# Designing a minibinder against a DUF3052 family protein

The target was a DUF3052 family protein from the Terrabacteria group.

Target sequence: MTAARDDRPSTRPLLDKLGVRPGMRVAVVGGFREDFLVLLRGRAAEVIDDPAGCDILLFAPEDRTELARVASLAASLRHDAALWIVRPRGSSAIGERETLAAGLEAGLVDVKVVHFSETHSAAKFVVRRRDR

Starting binder sequence: SLLDDFDFENEDFEYDEENRPYYEFEKYIGPKISKEKGDEIFSKFRKVYYKNKDIPAEEILEELLQ

Computed backbone of the complex, before any changes:
Amino acid sequence: MTAARDDRPSTRPLLDKLGVRPGMRVAVVGGFREDFLVLLRGRAAEVIDDPAGCDILLFAPEDRTELARVASLAASLRHDAALWIVRPRGSSAIGERETLAAGLEAGLVDVKVVHFSETHSAAKFVVRRRDR
Amino acid sequence: SLLDDFDFENEDFEYDEENRPYYEFEKYIGPKISKEKGDEIFSKFRKVYYKNKDIPAEEILEELLQ
Repeated sequence: MTAARDDRPSTRPLLDKLGVRPGMRVAVVGGFREDFLVLLRGRAAEVIDDPAGCDILLFAPEDRTELARVASLAASLRHDAALWIVRPRGSSAIGERETLAAGLEAGLVDVKVVHFSETHSAAKFVVRRRDR
Repeated sequence: SLLDDFDFENEDFEYDEENRPYYEFEKYIGPKISKEKGDEIFSKFRKVYYKNKDIPAEEILEELLQ
């Protein structure tokens, strides 16, 4: 019995936490599992491969060298779009600080972190208000 | 303790559009804490600093390094 604390991980649906709504254009870059792609299609999002024109860009770097792609991905964003960097956590090669640094160096600001899965954390980046 | 109000096992967290926790934390990498140790504690530091904007970063770091 573990009833000593009431604070539990969020039970909100993953796509709600990511801000995915029906009709949105969601660009998917990098290796995403098929079960996640099924979730996207079930939400009636338009899943695209091209970052241009997306409402949400989901980027899953496989290693830290792929963080170098964040600058070009960020440059493609509309001012009202969001970039989610979905990184492996734990003993993986991609840390939270270096992920944040990549987004900040690309001219974005981070506004949210969510539990993506048992193996991945997701960080949301948006265009700064003064750059809009 | 500053840390007692936080559930660090809950990863979900929202920030405003300011990145002060990151830039403030980076001042201590090298002089005060190793990069490896910084990677271990950054997430907790960030949350505590964001919610306690008037508390000096050094005080938060001392709590986390105990």

Every structure and outcome here is a prediction drawn from a modeled interface, not a measurement.

## The acidic loop and the helical face

Trial 1 applied E11H+G38E to the starting design, the first baseline. Binder Glu11 had formed a salt bridge with target Arg89 and had hydrogen-bonded and packed against target His115, while binder Gly38 only grazed target Arg97. The pair was predicted to be strongly deleterious. No reliable binding arrangement emerged. Losing the negative charge beside Arg89 was a plausible cause, though neither swap was tested alone.

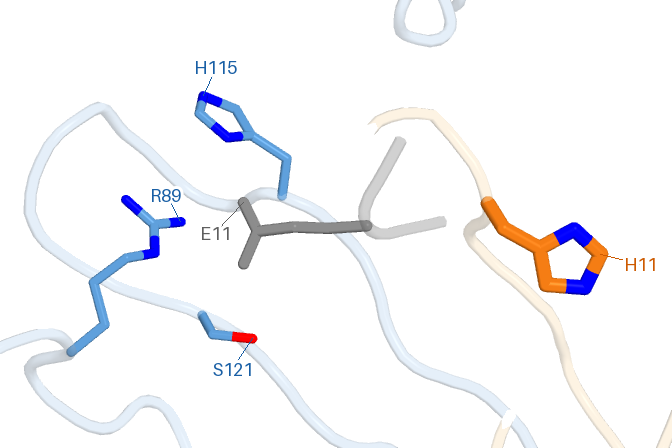
E11H overlaid on the earlier pose, with the old side chain gray, the new one orange, and target Arg89, His115 and Ser121 blue. Each close-up shows one of several predicted models, with close polar atoms joined by dashes; some don't hold up in repeat predictions, and the text doesn't count them.

Trial 2, Y22L+D39E, altered both binder helices. Tyr22 had rested on target Leu100, Ala101 and Leu104, and Asp39 had paired with target Arg97. The variant scored far below the baseline and could not be placed with confidence. A smaller packing group, a longer acid, or both may have spoiled the fit.

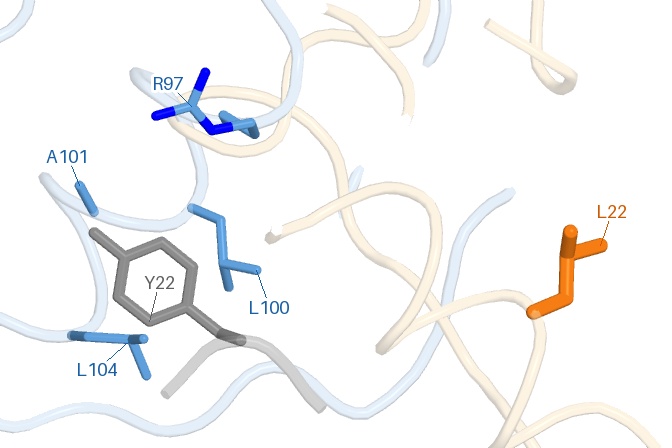
Y22L overlaid on the earlier pose, beside target Arg97, Leu100, Ala101 and Leu104.

Trial 3 made Y22L alone, replacing the ring on that same hydrophobic patch. It was predicted to be deleterious, though less so than the pair, suggesting that D39E had added harm. Leucine kept the patch and also reached target Arg97, but contacts shifted elsewhere, and binder Asn19 lost target Leu104. A broad ring probably seated the helix better than a branched chain.

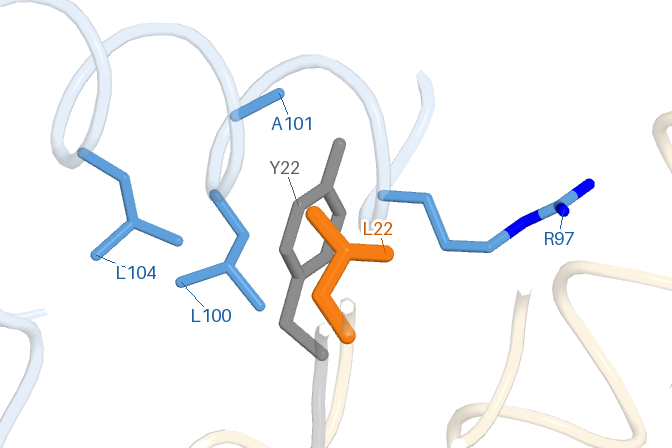
Y22L among target Arg97, Leu100, Ala101 and Leu104.

In trial 4, F42K+R46T changed the binder's second helix. Phe42 had packed against target Glu96, Arg97 and Leu100, and Arg46 had formed salt bridges with target Glu96 and Asp110. This design scored far below the baseline, with no dependable model of the complex. Lysine would bring positive charge near Arg97, and threonine could not form salt bridges, so either might have been responsible.

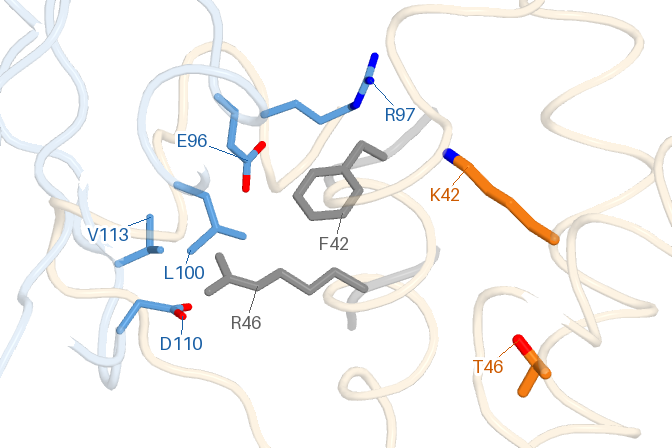
F42K+R46T overlaid on the earlier pose, with target Glu96, Arg97, Leu100 and Asp110.

## The strand and its flanks

Trial 5, N19S, shortened a residue in the binder's first helix that had touched target Leu104 and Val109. The swap was predicted to be deleterious. Serine retained only Leu104, and binder Glu17 lost its hydrogen bond to the backbone of target Arg129. The position seemed to need more reach than serine offered.

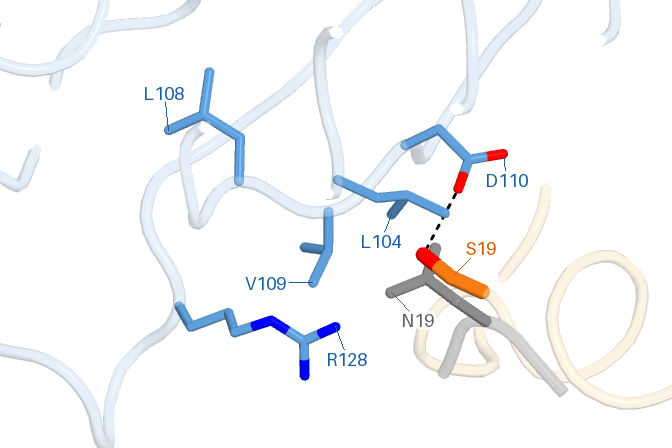
N19S near target Leu104, Val109 and Arg128.

Trial 6 combined E17Q+F42L. Binder Glu17 had lain against target Val109 and Arg129, bonding to the Arg129 backbone and pairing with the charges of Arg129 and Arg132. Binder Phe42 had covered target Glu96, Arg97 and Leu100. The combination scored far below the baseline. Its placement was uncertain, and the loss of a charge could not be separated from the loss of a ring.

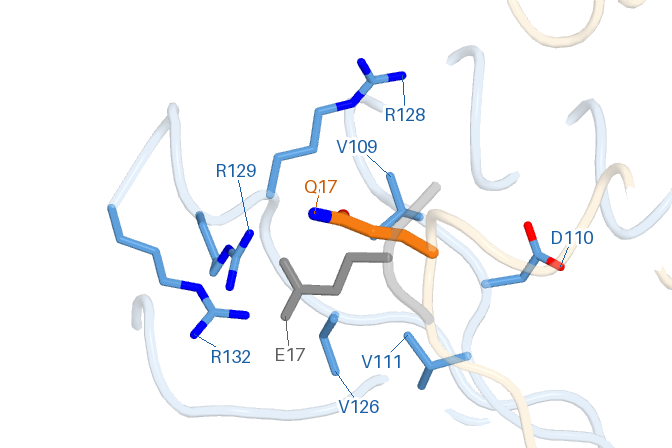
E17Q with target Val109, Arg129 and Arg132.

Trial 7 made the single swap D12Q in the loop before the binder's strand. Asp12 had formed a salt bridge with target Lys17, touched target Val114 and hydrogen-bonded to the backbone of target His115. The change was predicted to be strongly deleterious, leaving no convincing complex. Glutamine is longer and uncharged, so the site probably depended on a short acid that could serve the lysine and the backbone together.

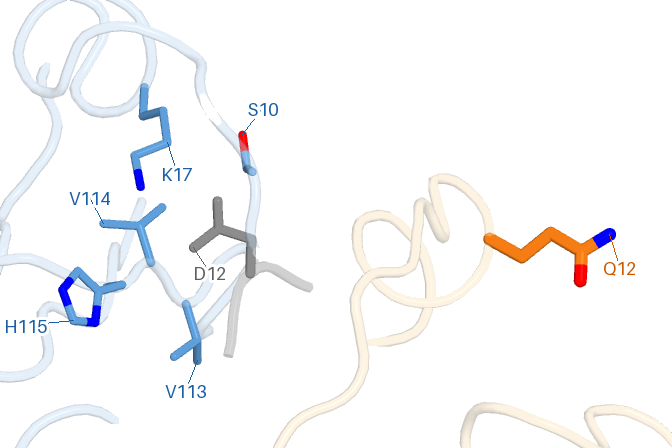
D12Q overlaid on the earlier pose, near target Lys17, Val114 and His115.

Trial 8, E17G+E18S, changed the loop after the strand. Binder Glu17 had engaged target Val109, Arg129 and Arg132, whereas binder Glu18 had no lasting partner. The pair scored above the baseline, and both swaps were carried forward. Gly17 only brushed target Val109, Asp110 and Val111, and Ser18 remained free. Binder Glu14 also lost its salt bridge to target Lys112, and binder Asn19 lost target Val109. The contacts did not explain the gain; a more flexible turn or less crowding of negative charge might have.

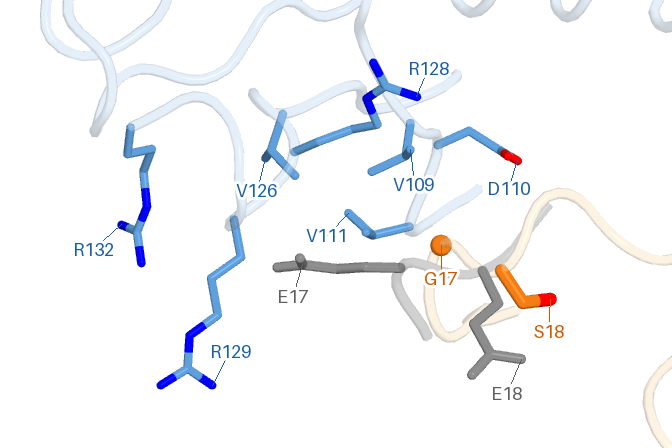
E17G+E18S beside target Val109, Asp110, Val111, Arg129 and Arg132.

Trial 9 applied F13H+G17E to this new baseline. Binder Phe13 had shared a backbone hydrogen bond with target Val113, and binder Gly17 had skimmed target Val109 to Val111. The result scored far below the baseline. His13 kept the backbone bond, while Glu17 packed against target Val109, Val111 and Arg129 and regained its salt bridge to Arg132. Elsewhere, binder Lys35 approached the like-charged target Arg64, and binder Ile29 left target Arg97. Either the more polar ring or the loss of glycine could have outweighed the restored contacts.

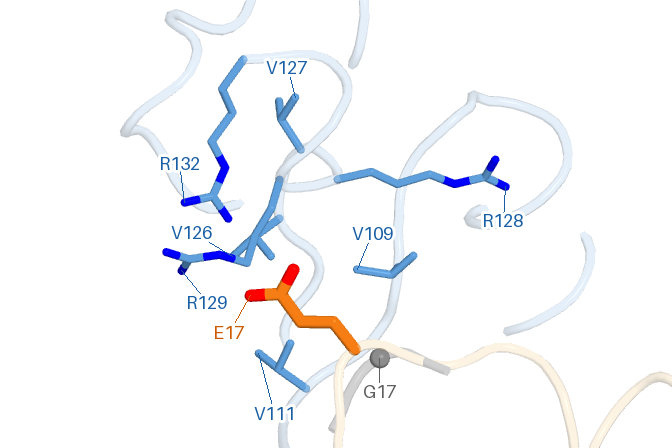
G17E with target Val109, Val111, Arg129 and Arg132.

In trial 10, F13E+F42K put charges in place of binder Phe13, backbone-paired with target Val113, and binder Phe42, which had lain on the target helix around Arg97. Together they were predicted to be strongly deleterious. No trustworthy arrangement was found, as in the earlier trial containing F42K. Removing these rings may have disturbed the interface or the binder's own fold.

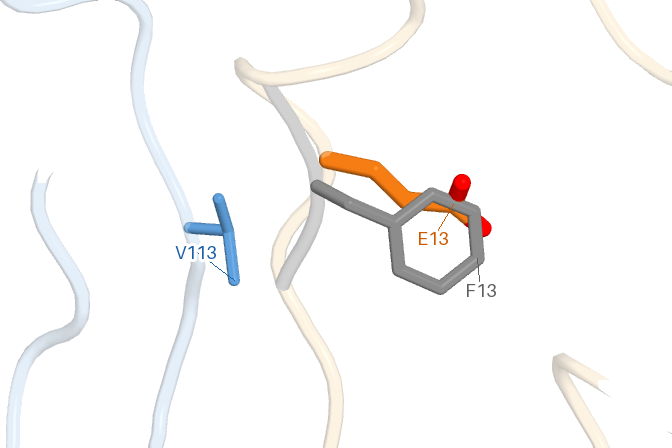
F13E beside target Val113.

## Around target Arg89 and Arg97

Trial 11 made E11F alone. In this baseline, binder Glu11 had paired with target Arg89, packed against target His115, and hydrogen-bonded to that histidine and target Ser121. The variant scored far below the baseline and had no well-defined placement. Phenylalanine offers neither a charge nor side-chain hydrogen bonds, which suggested that bulk could not replace this polar network.

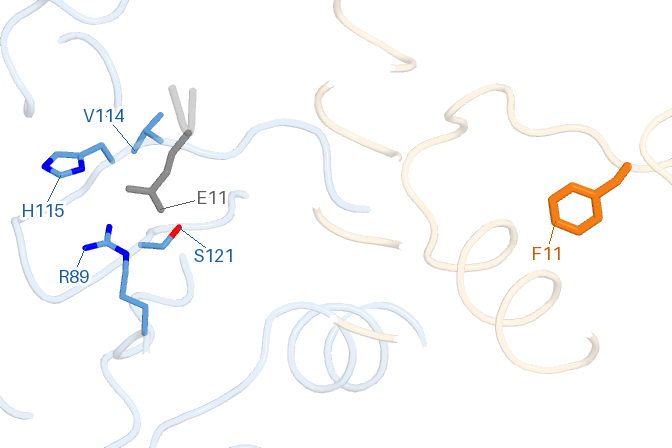
E11F overlaid on the earlier pose, with target Arg89, His115 and Ser121.

Trial 12, E11S+Y22F, shortened that same binder glutamate and removed the hydroxyl from binder Tyr22, which had covered target Arg97, Leu100, Ala101 and Leu104. The pair was predicted to be strongly deleterious. Ser11 made only a backbone hydrogen bond with target His115, and Phe22 lost Arg97. New contacts from binder Phe8 to target Val113, and from binder Glu9 to target Arg87 and Arg89, did not compensate. The missing acid was a likely cause, although the hydroxyl may also have mattered.

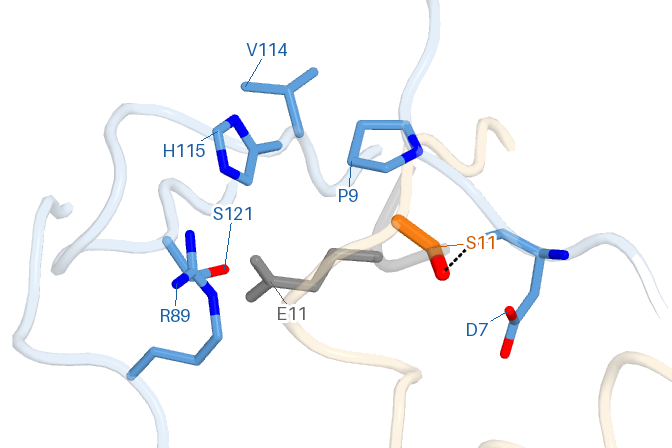
E11S near target Arg89, Val114, His115 and Ser121.

Trial 13 introduced F25W+F42M. Both binder phenylalanines had leaned on target Arg97, with Phe42 also contacting target Glu96 and Leu100. The design scored far below the baseline. The binder shifted, leaving Trp25 scarcely touching Arg97 and Met42 only grazing Glu96, and even binder Glu11 lost its hydrogen bonds. The original rings probably helped set the docking position through shape as well as hydrophobicity.

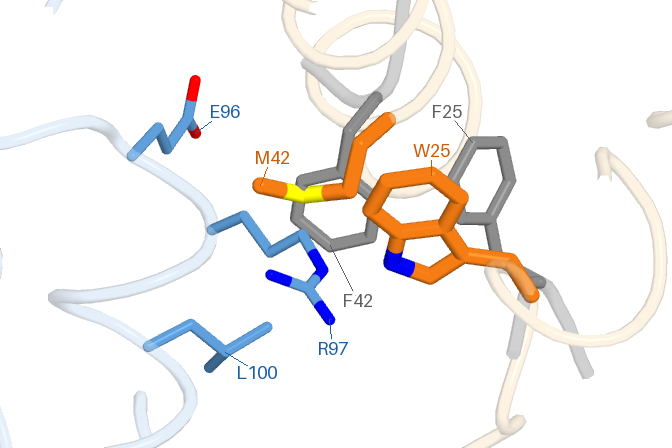
F25W+F42M with target Glu96, Arg97 and Leu100.

Trial 14 was D12F+K35T. Binder Asp12 had held target Lys17, Val114 and the His115 backbone, while binder Lys35 had only brushed target Arg97. These swaps were predicted to be strongly deleterious. Phe12 found no steady partner, the binder moved, and its Glu11 lost the hydrogen bond to His115. Together with D12Q, this pointed to Asp12 as an anchor, without clearing K35T.

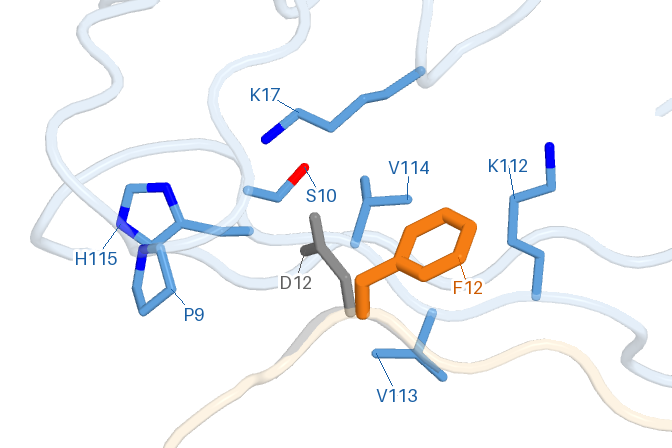
D12F near target Lys17, Val114 and His115.

## The first helix and the interface edges

Trial 15, N19E, replaced a binder asparagine that by then had touched only target Leu104. The swap was predicted to be beneficial and joined the baseline. Glu19 packed against target Leu104, Val109 and Arg128 and formed salt bridges with target Arg128 and Arg130. Binder Asp12 lost its packing against target Lys17 but kept the salt bridge. Glutamate apparently had the length to cross the hydrophobic patch and deliver a charge to the arginines, consistent with the poorer showing of serine.

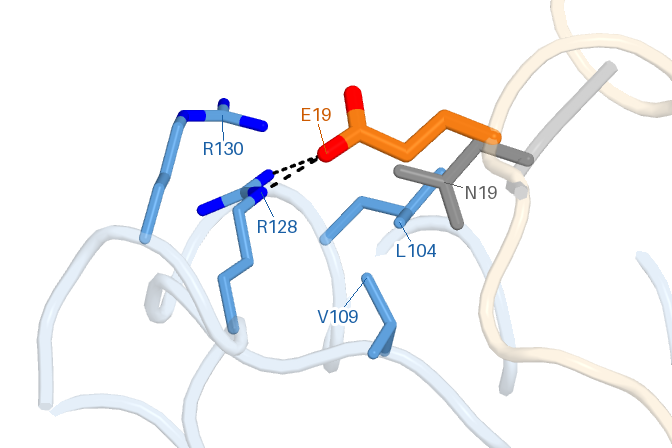
N19E among target Leu104, Val109, Arg128 and Arg130.

Trial 16, E9N, changed a binder loop residue that had no persistent target contact. It scored below the baseline. Asn9 had no partner either, so the contacts offered no explanation. Weaker long-range attraction to the target's basic residues was one possibility.

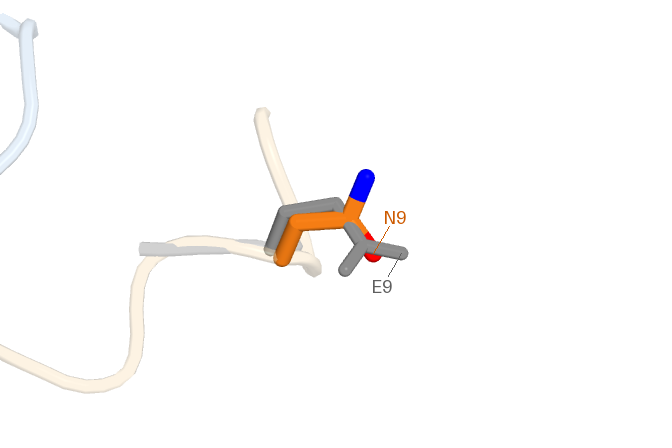
E9N, with no target residue close enough to be drawn.

Trial 17 combined Y22L+K35S. Binder Tyr22 had spanned target Arg97, Leu100, Ala101 and Leu104, and binder Lys35 had sat near the like charge of Arg97. The pair was predicted to be deleterious. Ser35 made a backbone hydrogen bond with Arg97, but Leu22 lost Leu104, binder Glu19 lost its salt bridge to target Arg130, and binder Ile29 left Arg97. Any relief of repulsion was probably outweighed by losing the ring, since Y22L alone had also been unfavorable.

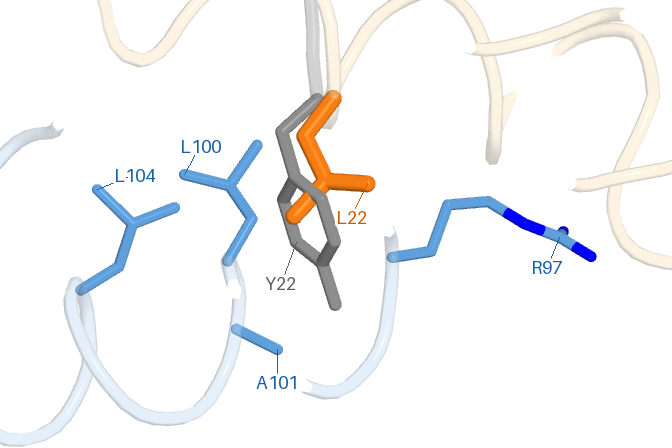
Y22L beside target Arg97, Leu100, Ala101 and Leu104.

In trial 18, E11L+E19W exchanged binder acids for hydrophobic residues. Glu11 had engaged target Arg89, His115 and Ser121, and Glu19 had reached across target Leu104 and Val109 to Arg128 and Arg130. The variant scored far below the baseline and could not be reliably positioned. Neither new side chain could form a salt bridge, a likely cost at both sites, though their shares were unknown.

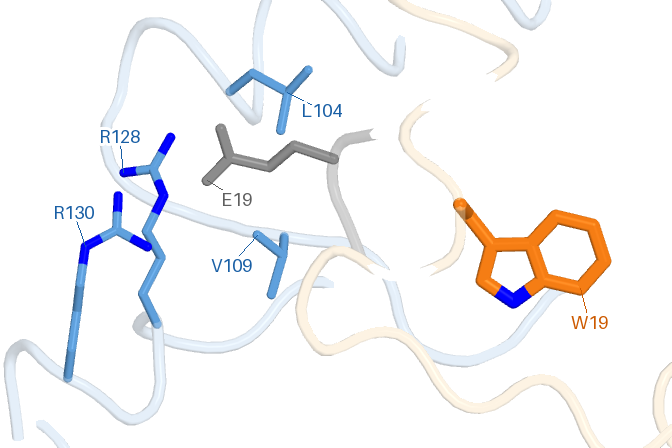
E19W overlaid on the earlier pose, with target Leu104, Val109, Arg128 and Arg130.

Trial 19, E11D+D39E, changed lengths while keeping charges. Binder Glu11 had linked target Arg89, His115 and Ser121, and binder Asp39 had paired with target Arg97. The combination was predicted to be deleterious. Asp11 kept the Arg89 salt bridge but lost the hydrogen bonds. Glu39 traded its salt bridge for hydrogen bonds to the backbone of target Glu96, Arg97 and Glu98, coming close to the negative charge of Glu98. Reach therefore seemed to matter at one or both sites.

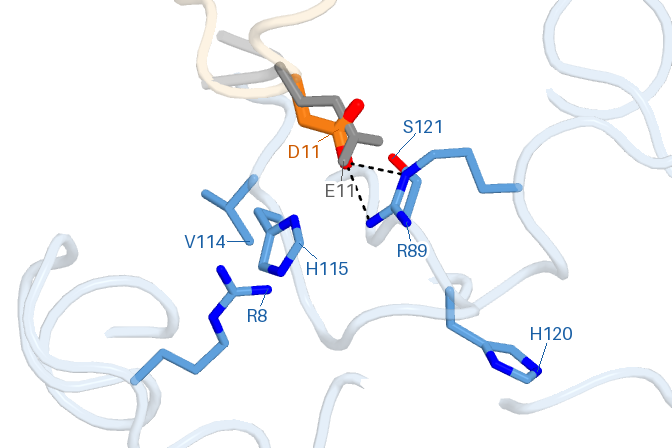
E11D near target Arg89, His115 and Ser121.

## The whole interface

The best design overall came from trial 15 and carried E17G+E18S+N19E.

Final binder sequence: SLLDDFDFENEDFEYDGSERPYYEFEKYIGPKISKEKGDEIFSKFRKVYYKNKDIPAEEILEELLQ

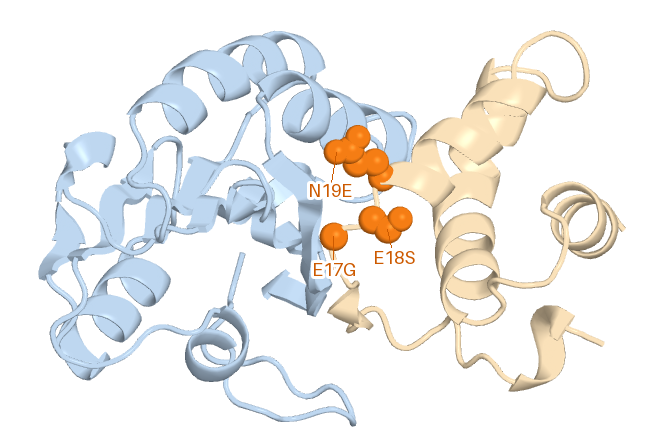
The final complex, with the target pale blue, the binder pale orange, and side chains that differ from the start as orange spheres.

The predictions favored a binder whose strand paired through the backbones of Phe13 and Tyr15 with target Val113 and Val111, flanked by acids of suitable length. These were glutamate at binder position 11 for target Arg89, His115 and Ser121, aspartate at 12 for target Lys17, and glutamate at 19 for target Arg128 and Arg130. Glycine and serine at binder positions 17 and 18 were favored as a pair, despite the salt bridges given up.

Against the target helix from Glu96 to Leu104, the predictions preferred tyrosine to leucine at binder position 22. They also supported keeping the binder's aromatic Phe25 and Phe42, its short acid Asp39 facing target Arg97, and its Arg46 facing target Glu96 and Asp110, although that evidence came only from combined swaps. The changes to avoid were removing the anchoring acids' charges, replacing the packing rings with aliphatic or charged side chains, and treating aspartate and glutamate as interchangeable.